Mutating a minibinder against a bacterial aminopeptidase

The target is an aminopeptidase from Gammaproteobacteria, possibly a single domain of it: MTLLASLRGWLKAQQLDAVLLSSRQNKQPHLGISTGSGYVVISRESAHILVDSRYYADVEARTQGYQLHLLDATNTLTTIVNQIIADEQLQTLGFEGQQVSWGNRAPLAV

The starting minibinder has 81 residues: SFRFAADGPGFEVEEDGDNLNVAMAVRTKSGRAQLLMLRVSRSASDDEIRAAFDRLAAENPNVDRASVRRRAEAFLRLLRQ

Predicted complex (target, then binder):
């Protein structure tokens, strides 16, 4: 089972439309690098990577099947994520817990 | 120092010197999610934090104000653990 298929199975089990990943541990399998910056958003139907110009080309070269978004002064976390929410009509967005690794705990949803 | 429990209210917090950049999901008046972000001082009092969330709600009239206020109280519980 692929990484995305496993994560989407988890989303379905939690009744979440999407999750925002910010931890190095949960981002690394998607990015192919370890970084304290940047984000990953996985919905039931789409996969998104948000990284700044320092990492964009490297991540683009290492990844397939993700929509890449450049983070900068005008393309911020909230701007990009709220557009994803609007485009896919997402009702819920999960977050990582500080003390919880991906896959074994339900993040809190709004 | 801050701690985030797994059963907490779902915040993404970035520390930036004396400030915190805080992201959270709230409900819009139409019932959808929306991600909001605000910046608060590490030294802010509970009342200053509540006021910051009230300003955030005022700046985003499409969001449910009660949802933002619930986020404020959840954030204070998380911050003061």
């Amino acid at each position: 089972m692929t990484l995305l298929a496993s994560l989407r199975g988890w989303l379905k089990a939690q009744q979440l439309d999407a999750v925002l990943l910010s931890s190095r541990q949960n981002k690394q399998p998607h990015l192919g690098i370890s970084t304290g910056s940047g984000y990953v958003v996985i919905s039931r139907e789409s996969a998104h990577i948000l990284v700044d110009s320092r990492y964009y080309a490297d991540v683009e070269a290492r990844t397939q099947g993700y929509q890449l978004h450049l983070l900068d002064a005008t393309n911020t976390l909230t701007t990009i994520v709220n557009q994803i929410i609007a485009d896919e009509q997402l009702q819920t967005l999960g977050f990582e817990g500080q003390q919880v690794s991906w896959g074994n705990r339900a993040p809190l949803a709004v | 120092s801050f701690r985030f429990a797994a059963d907490g209210p779902g915040f993404e917090v970035e520390e930036d010197g004396d400030n915190l950049n805080v992201a959270m999901a709230v409900r819009t008046k139409s019932g959808r999610a929306q991600l909001l972000m605000l910046r608060v001082s590490r030294s802010a009092s509970d009342d200053e934090i509540r006021a910051a969330f009230d300003r955030l709600a005022a700046e985003n009239p499409n969001v449910d104000r009660a949802s933002v206020r619930r986020r404020a109280e959840a954030f204070l519980r998380l911050l003061r653990q």

The site combines a target helix carrying L77, T78, V81 and N82 with nearby loops. Binder L35, on strand 4, rests against target L77, T78, V81 and F95, while its backbone hydrogen-bonds to N82. Binder E12 and A25 also meet F95, and E12 hydrogen-bonds to target S22. Binder R27 and R32 reach target V110 and Q89, respectively.

All structures and outcomes here are computed predictions, with no affinity measurements behind them. Each variant is made from the template, the best design so far, and compared with it. Mutations always refer to the binder.

The first variant is P9V+A23L. Loop residue P9 grazes target L108, and A23, on strand 3, has no steady contact. The pair is predicted to be advantageous and becomes the template. V9 still only grazes L108, but L23 reaches target L77 and F95, while binder E12 leaves F95. The longer side chain plausibly fills out this hydrophobic patch, though neither mutation is tested alone.

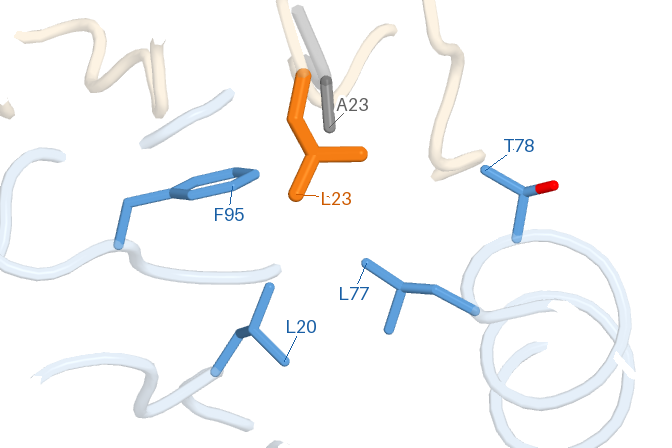
A23L near target L77 and F95, with the old side chain gray, the new one orange and target residues blue. Each close-up shows one of several predicted models, with close polar atoms joined by dashes; the description keeps to bonds found in a majority of the models.

In R27W+L36A+R71W, strand residue R27 starts against target V110, while L36 (strand 4) and R71 (helix 2) brush T78 and V110, respectively. The combination is predicted to be severely damaging. No reliable pose emerges; trading two flexible, charged side chains for bulky rings may be hard to accommodate.

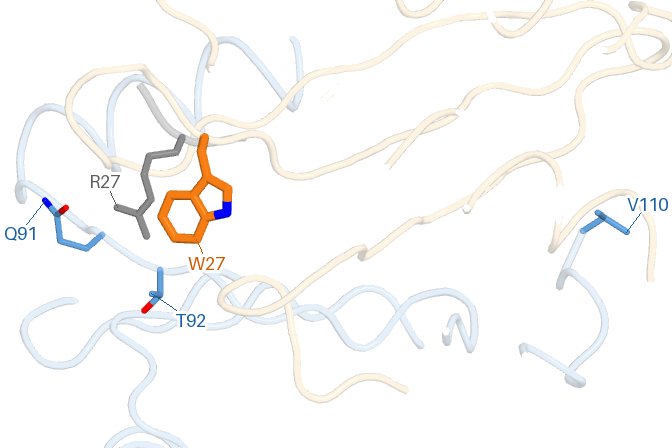
R27W with target Q91, T92 and V110.

G10P+F11M changes a loop glycine that skims target F95 and L108, plus a strand 2 residue without steady contact. The prediction is advantageous, and both mutations are kept. In a shifted pose, P10 lies against F95 and M11 grazes it. Binder R3 now meets F95 and hydrogen-bonds to its backbone, and binder E14 bonds to target Y39. Proline may stiffen the loop while offering the aromatic ring a nonpolar surface.

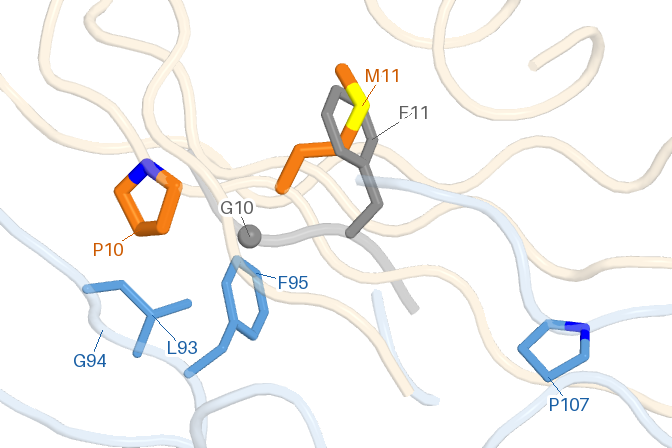
G10P+F11M with target L93, G94, F95 and P107.

P10F+E14M replaces that proline on F95 and the glutamate bonded to Y39. This is predicted to be highly damaging. F10 still meets F95, but the binder moves, M14 sits against target G103, and binder R3 loses F95 and G97. Methionine cannot replace glutamate's hydrogen bond, and phenylalanine lacks proline's rigidity; either could matter.

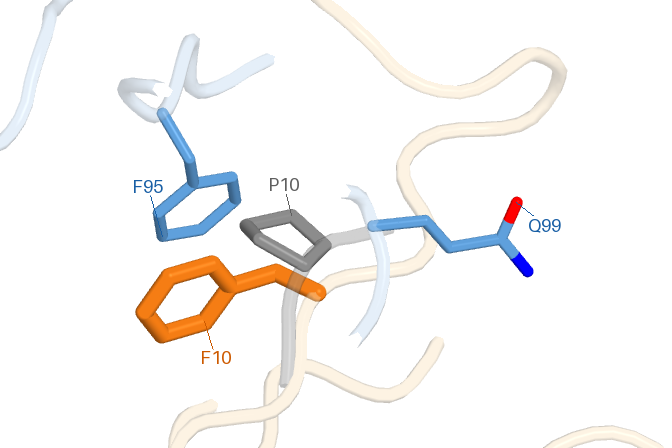
P10F with target F95 and Q99, the old binder overlaid on the new pose.

P10Q+A33S alters the same proline and strand 4's A33, which nestles against target I85, Q91 and T92 and shares a backbone hydrogen bond with L90. The predicted effect is damaging. Q10 keeps F95, but S33 bonds to Q91 in place of its former contacts, and the pose shifts. A polar side chain here may pull the strand out of alignment.

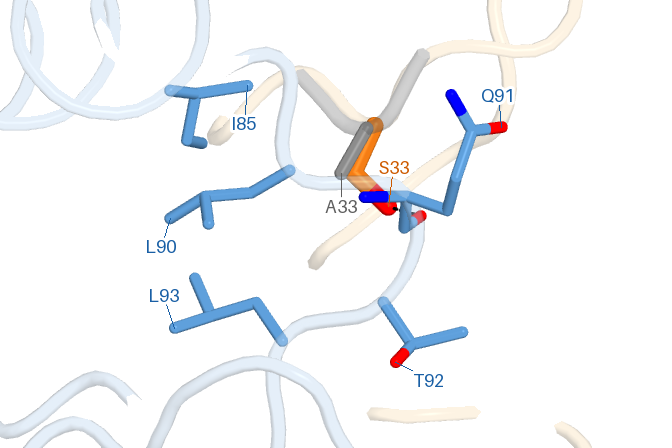
A33S with target I85, L90, Q91 and T92.

Next is L20F+Q81F, at strand 3 and C-terminal positions with no steady target contact. The pair is predicted to be damaging. F20 finds target W102 and F81 finds no partner, while the shifted binder loses its R3 and E14 hydrogen bonds. The new aromatic contact apparently does not pay for the rearrangement.

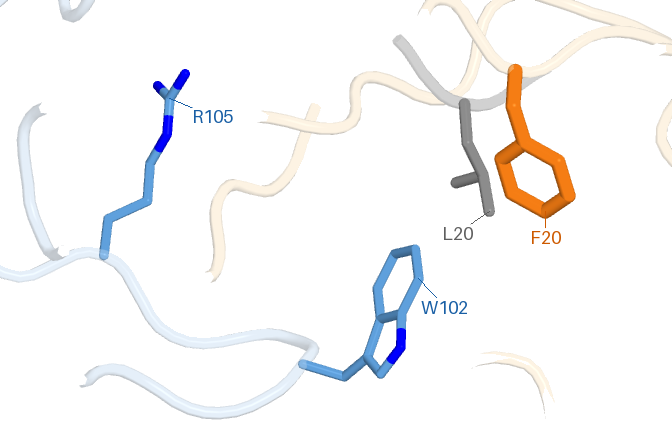
L20F with target W102 and R105.

E14H+L36N swaps the glutamate bonded to target Y39 and the leucine brushing T78. The prediction comes out damaging. H14 only skims target S22, N36 has no steady partner, and binder R3 leaves F95. Histidine may be a poorer match for the tyrosine hydroxyl in this pose.

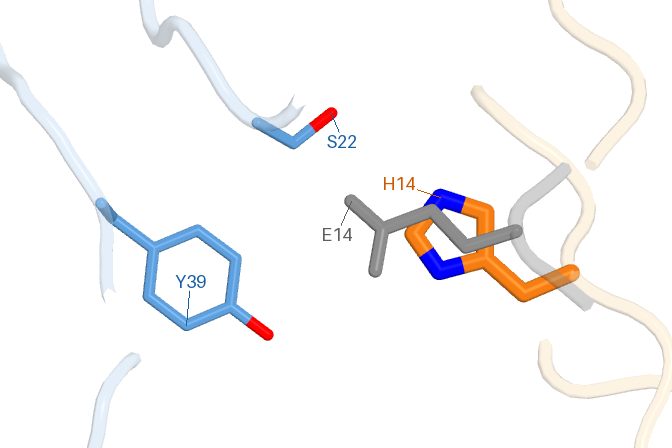
E14H with target S22 and Y39.

In S1T+R3Y+L35N, S1 lightly touches the target around Q98, R3 lies along F95 to G97, and L35 sits among L77, T78, V81, L93 and F95. These mutations are predicted to be severely damaging. The binder can no longer be placed with confidence. Putting a polar amide into that largely hydrophobic patch is a likely cause, although the other changes may contribute.

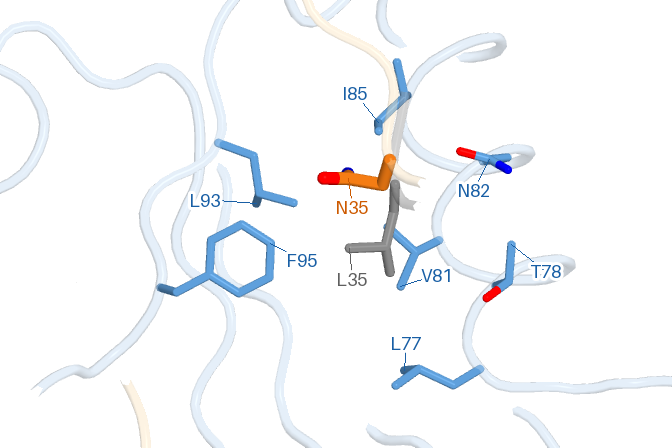
L35N with target L77, V81, L93 and F95.

S1Q+R42E+L78R changes the lightly engaged S1, a loop arginine without steady contact, and a helix 2 leucine resting on target L108. The set is predicted to be tolerated, with little change, so the template stays. Q1 grazes target G36, and E42 and R78 have no steady partners. As the pose shifts, binder R3 loses F95 and G97, suggesting that this loss alone does not explain the earlier setbacks.

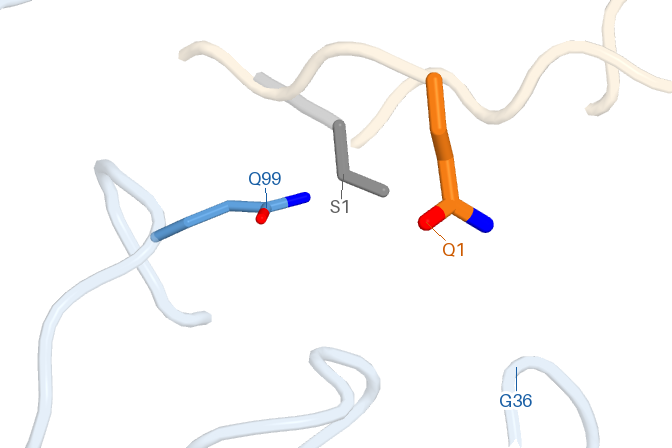
S1Q with target G36 and Q99, the old binder overlaid on the new pose.

E14I+E15T+A33N involves E14's bond to target Y39, E15's contact with W102, and A33's seat beside I85. The predicted result is strongly damaging. I14 and T15 make only glancing contacts, N33 bonds to the target Q91 backbone rather than L90, and binder P10 and R3 leave F95. As with serine, a polar residue at 33 may disturb the backbone pairing.

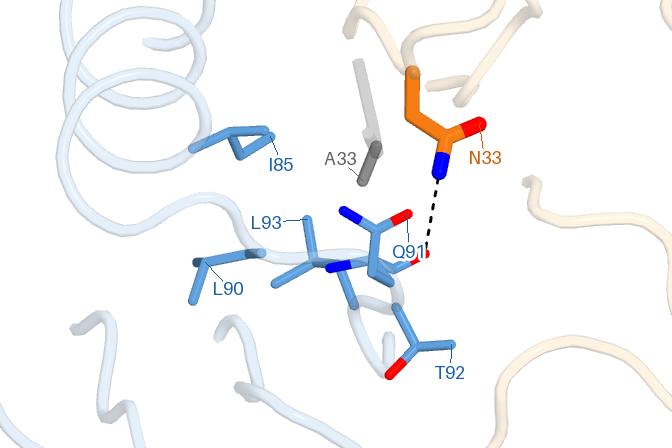
A33N with target I85, L90, Q91 and T92.

In V13G+R32D+L78P, V13 starts against target W102, R32 against I85, A86 and Q89, and L78 against L108. The trio is predicted to be very damaging, leaving no dependable pose. Glycine in a strand and proline in a helix could destabilize the fold, and aspartate lacks arginine's reach.

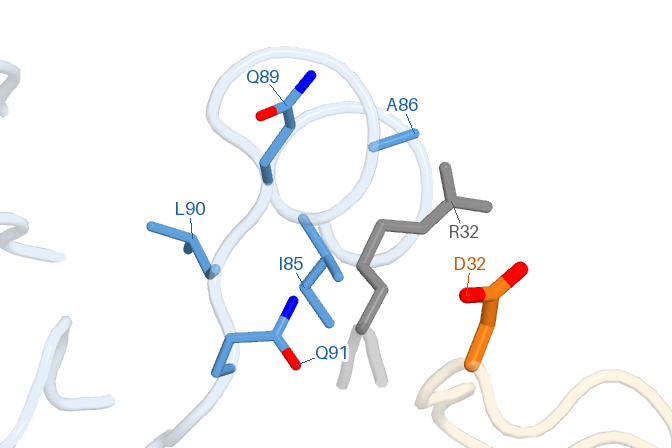
R32D with target I85, A86 and Q89.

F2M+R32E+L36Y changes the same arginine, along with F2 and L36, which brush target Q98 and T78. Together they are predicted to be severely damaging. The binder shifts, all three new residues make only faint contacts, and R3 loses F95 and G97. Acidic residues may suit position 32 poorly, though neither is tested alone.

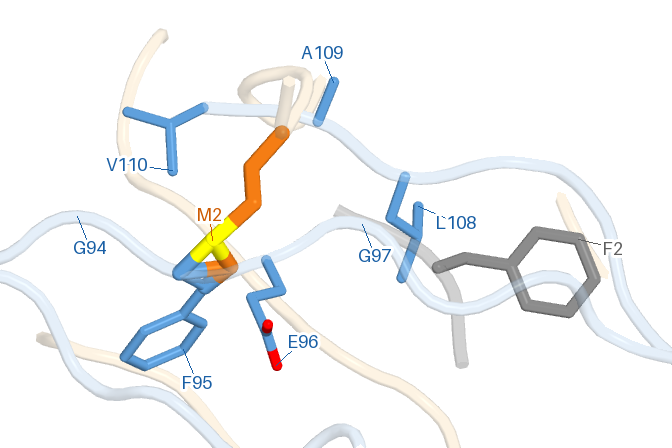
F2M with target F95 and E96, the old binder overlaid on the new pose.

F2Y+F4W+M37E alters strands 1 and 4, where F2 skims target Q98, F4 has no steady contact and M37 skims T78. This variant is predicted to be advantageous and becomes the template. In the new pose, Y2 meets target P107 and W4 meets R105, while E37 still skims T78. Aromatic rings pair well with proline and arginine, which may outweigh binder R3 losing F95 and G97.

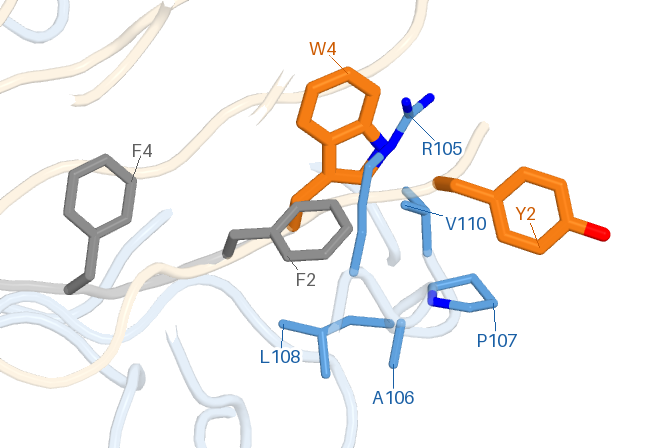
F2Y+F4W with target R105 and P107, the old binder overlaid on the new pose.

A6I+A74L enlarges a loop alanine resting on target W102 and a helix 2 alanine grazing it. The changes are predicted to be tolerated but essentially neutral, and are not kept. I6 brushes target N104, L74 has no steady partner, and binder R32 gains I85. Small gains and losses may cancel.

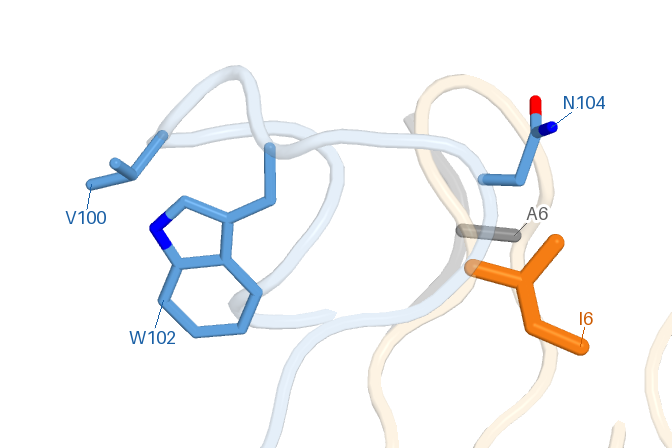
A6I with target V100, W102 and N104.

In N19D+L56I+L78A, only L78 has a steady contact, with target R105; N19 is on strand 3 and L56 on helix 1. The outcome is predicted to be advantageous, and all three carry forward. None of the new residues steadily touches the target, and binder R3 moves near the like-charged target K27. The contacts do not explain this gain.

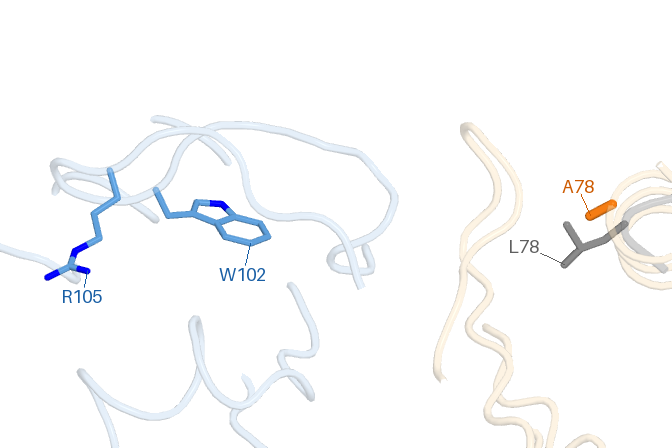
L78A with target W102 and R105.

P10A+Q34R replaces the proline on target F95 and a strand 4 glutamine skimming N82 and I85. The pair is predicted to be damaging. A10 keeps F95, R34 meets N82, and other contacts appear, but the pose shifts and binder R3 loses its bond to the target G36 backbone. Every replacement for P10 still touches F95, hinting that proline's value lies in shaping the loop.

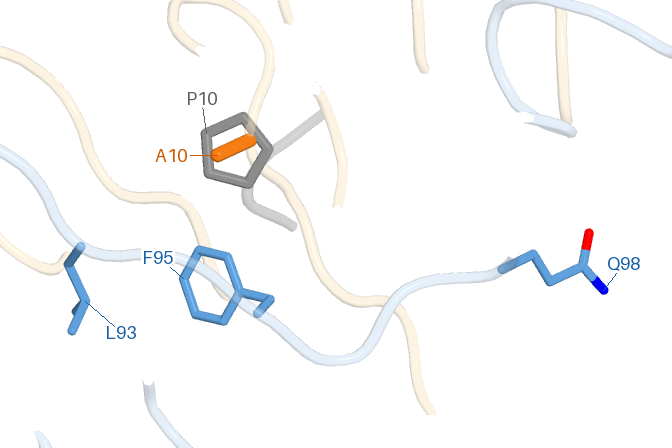
P10A with target L93, F95 and Q98.

M11F+L35F changes a methionine grazing target F95 and the leucine set against L77, T78, V81 and F95. The prediction is strongly damaging. F35 keeps those contacts and adds target L20, yet the binder shifts, gaining contacts through Y2 and W4 while R3 loses its bonds to target S22 and G36. The larger ring may force a less favorable orientation.

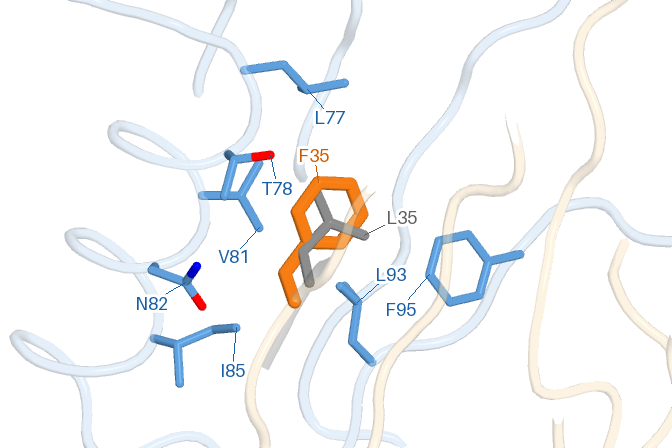
L35F with target L77, T78, V81 and F95.

A33F+L35Q alters that leucine and the alanine tucked against target I85 and T92. It is predicted to be severely damaging, and no trustworthy pose is found. Bulk at 33 could obstruct the backbone pairing with target L90, while glutamine brings polarity into the hydrophobic patch.

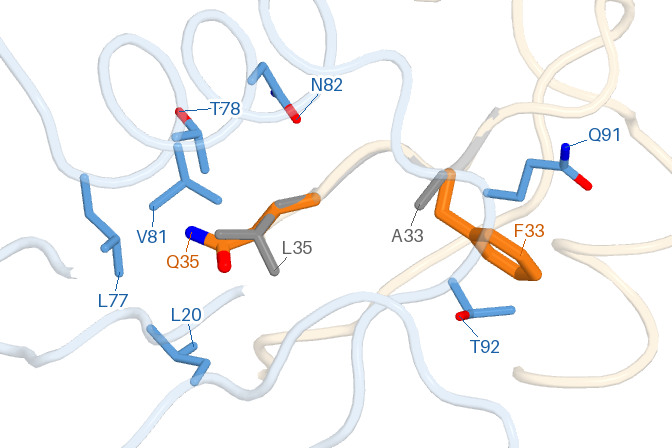
A33F+L35Q with target L77, V81, Q91 and T92, the variant overlaid on the template's pose.

The best design overall carries F2Y+F4W+P9V+G10P+F11M+N19D+A23L+M37E+L56I+L78A. It is predicted to be far better than the start, with a confidently modelled interface: SYRWAADGVPMEVEEDGDDLNVLMAVRTKSGRAQLLELRVSRSASDDEIRAAFDRIAAENPNVDRASVRRRAEAFLRALRQ

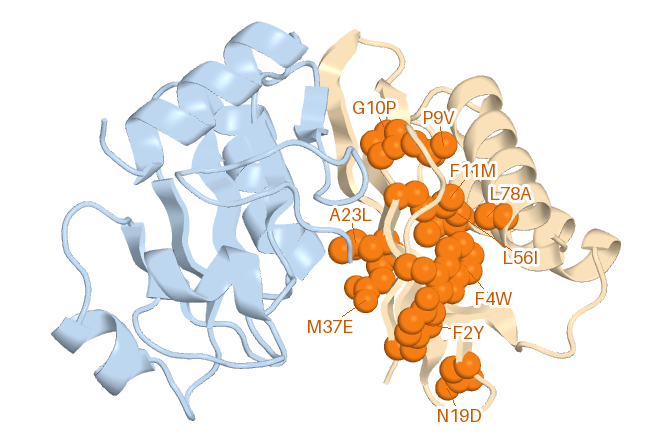
The final complex, with the target pale blue, the binder pale orange and side chains that differ from the start as orange spheres.

The predictions favor covering target L77, V81 and F95 with moderately sized nonpolar side chains: leucines at binder positions 23 and 35 and proline at 10, with A25 against target L93. Alongside, they favor a small A33, whose backbone pairs with target L90, and a long R32 reaching A86 and Q89. Polar anchors complete the modelled interface, with binder E12 bonding to target S22 and binder R3 to the S22 and G36 backbones.

Because mutations come in groups, individual warnings remain inferences. The predictions argue against polar or aromatic residues at 33 and 35, acidic residues at 32, replacing P10 or E14, and putting glycine in a strand or proline in a helix.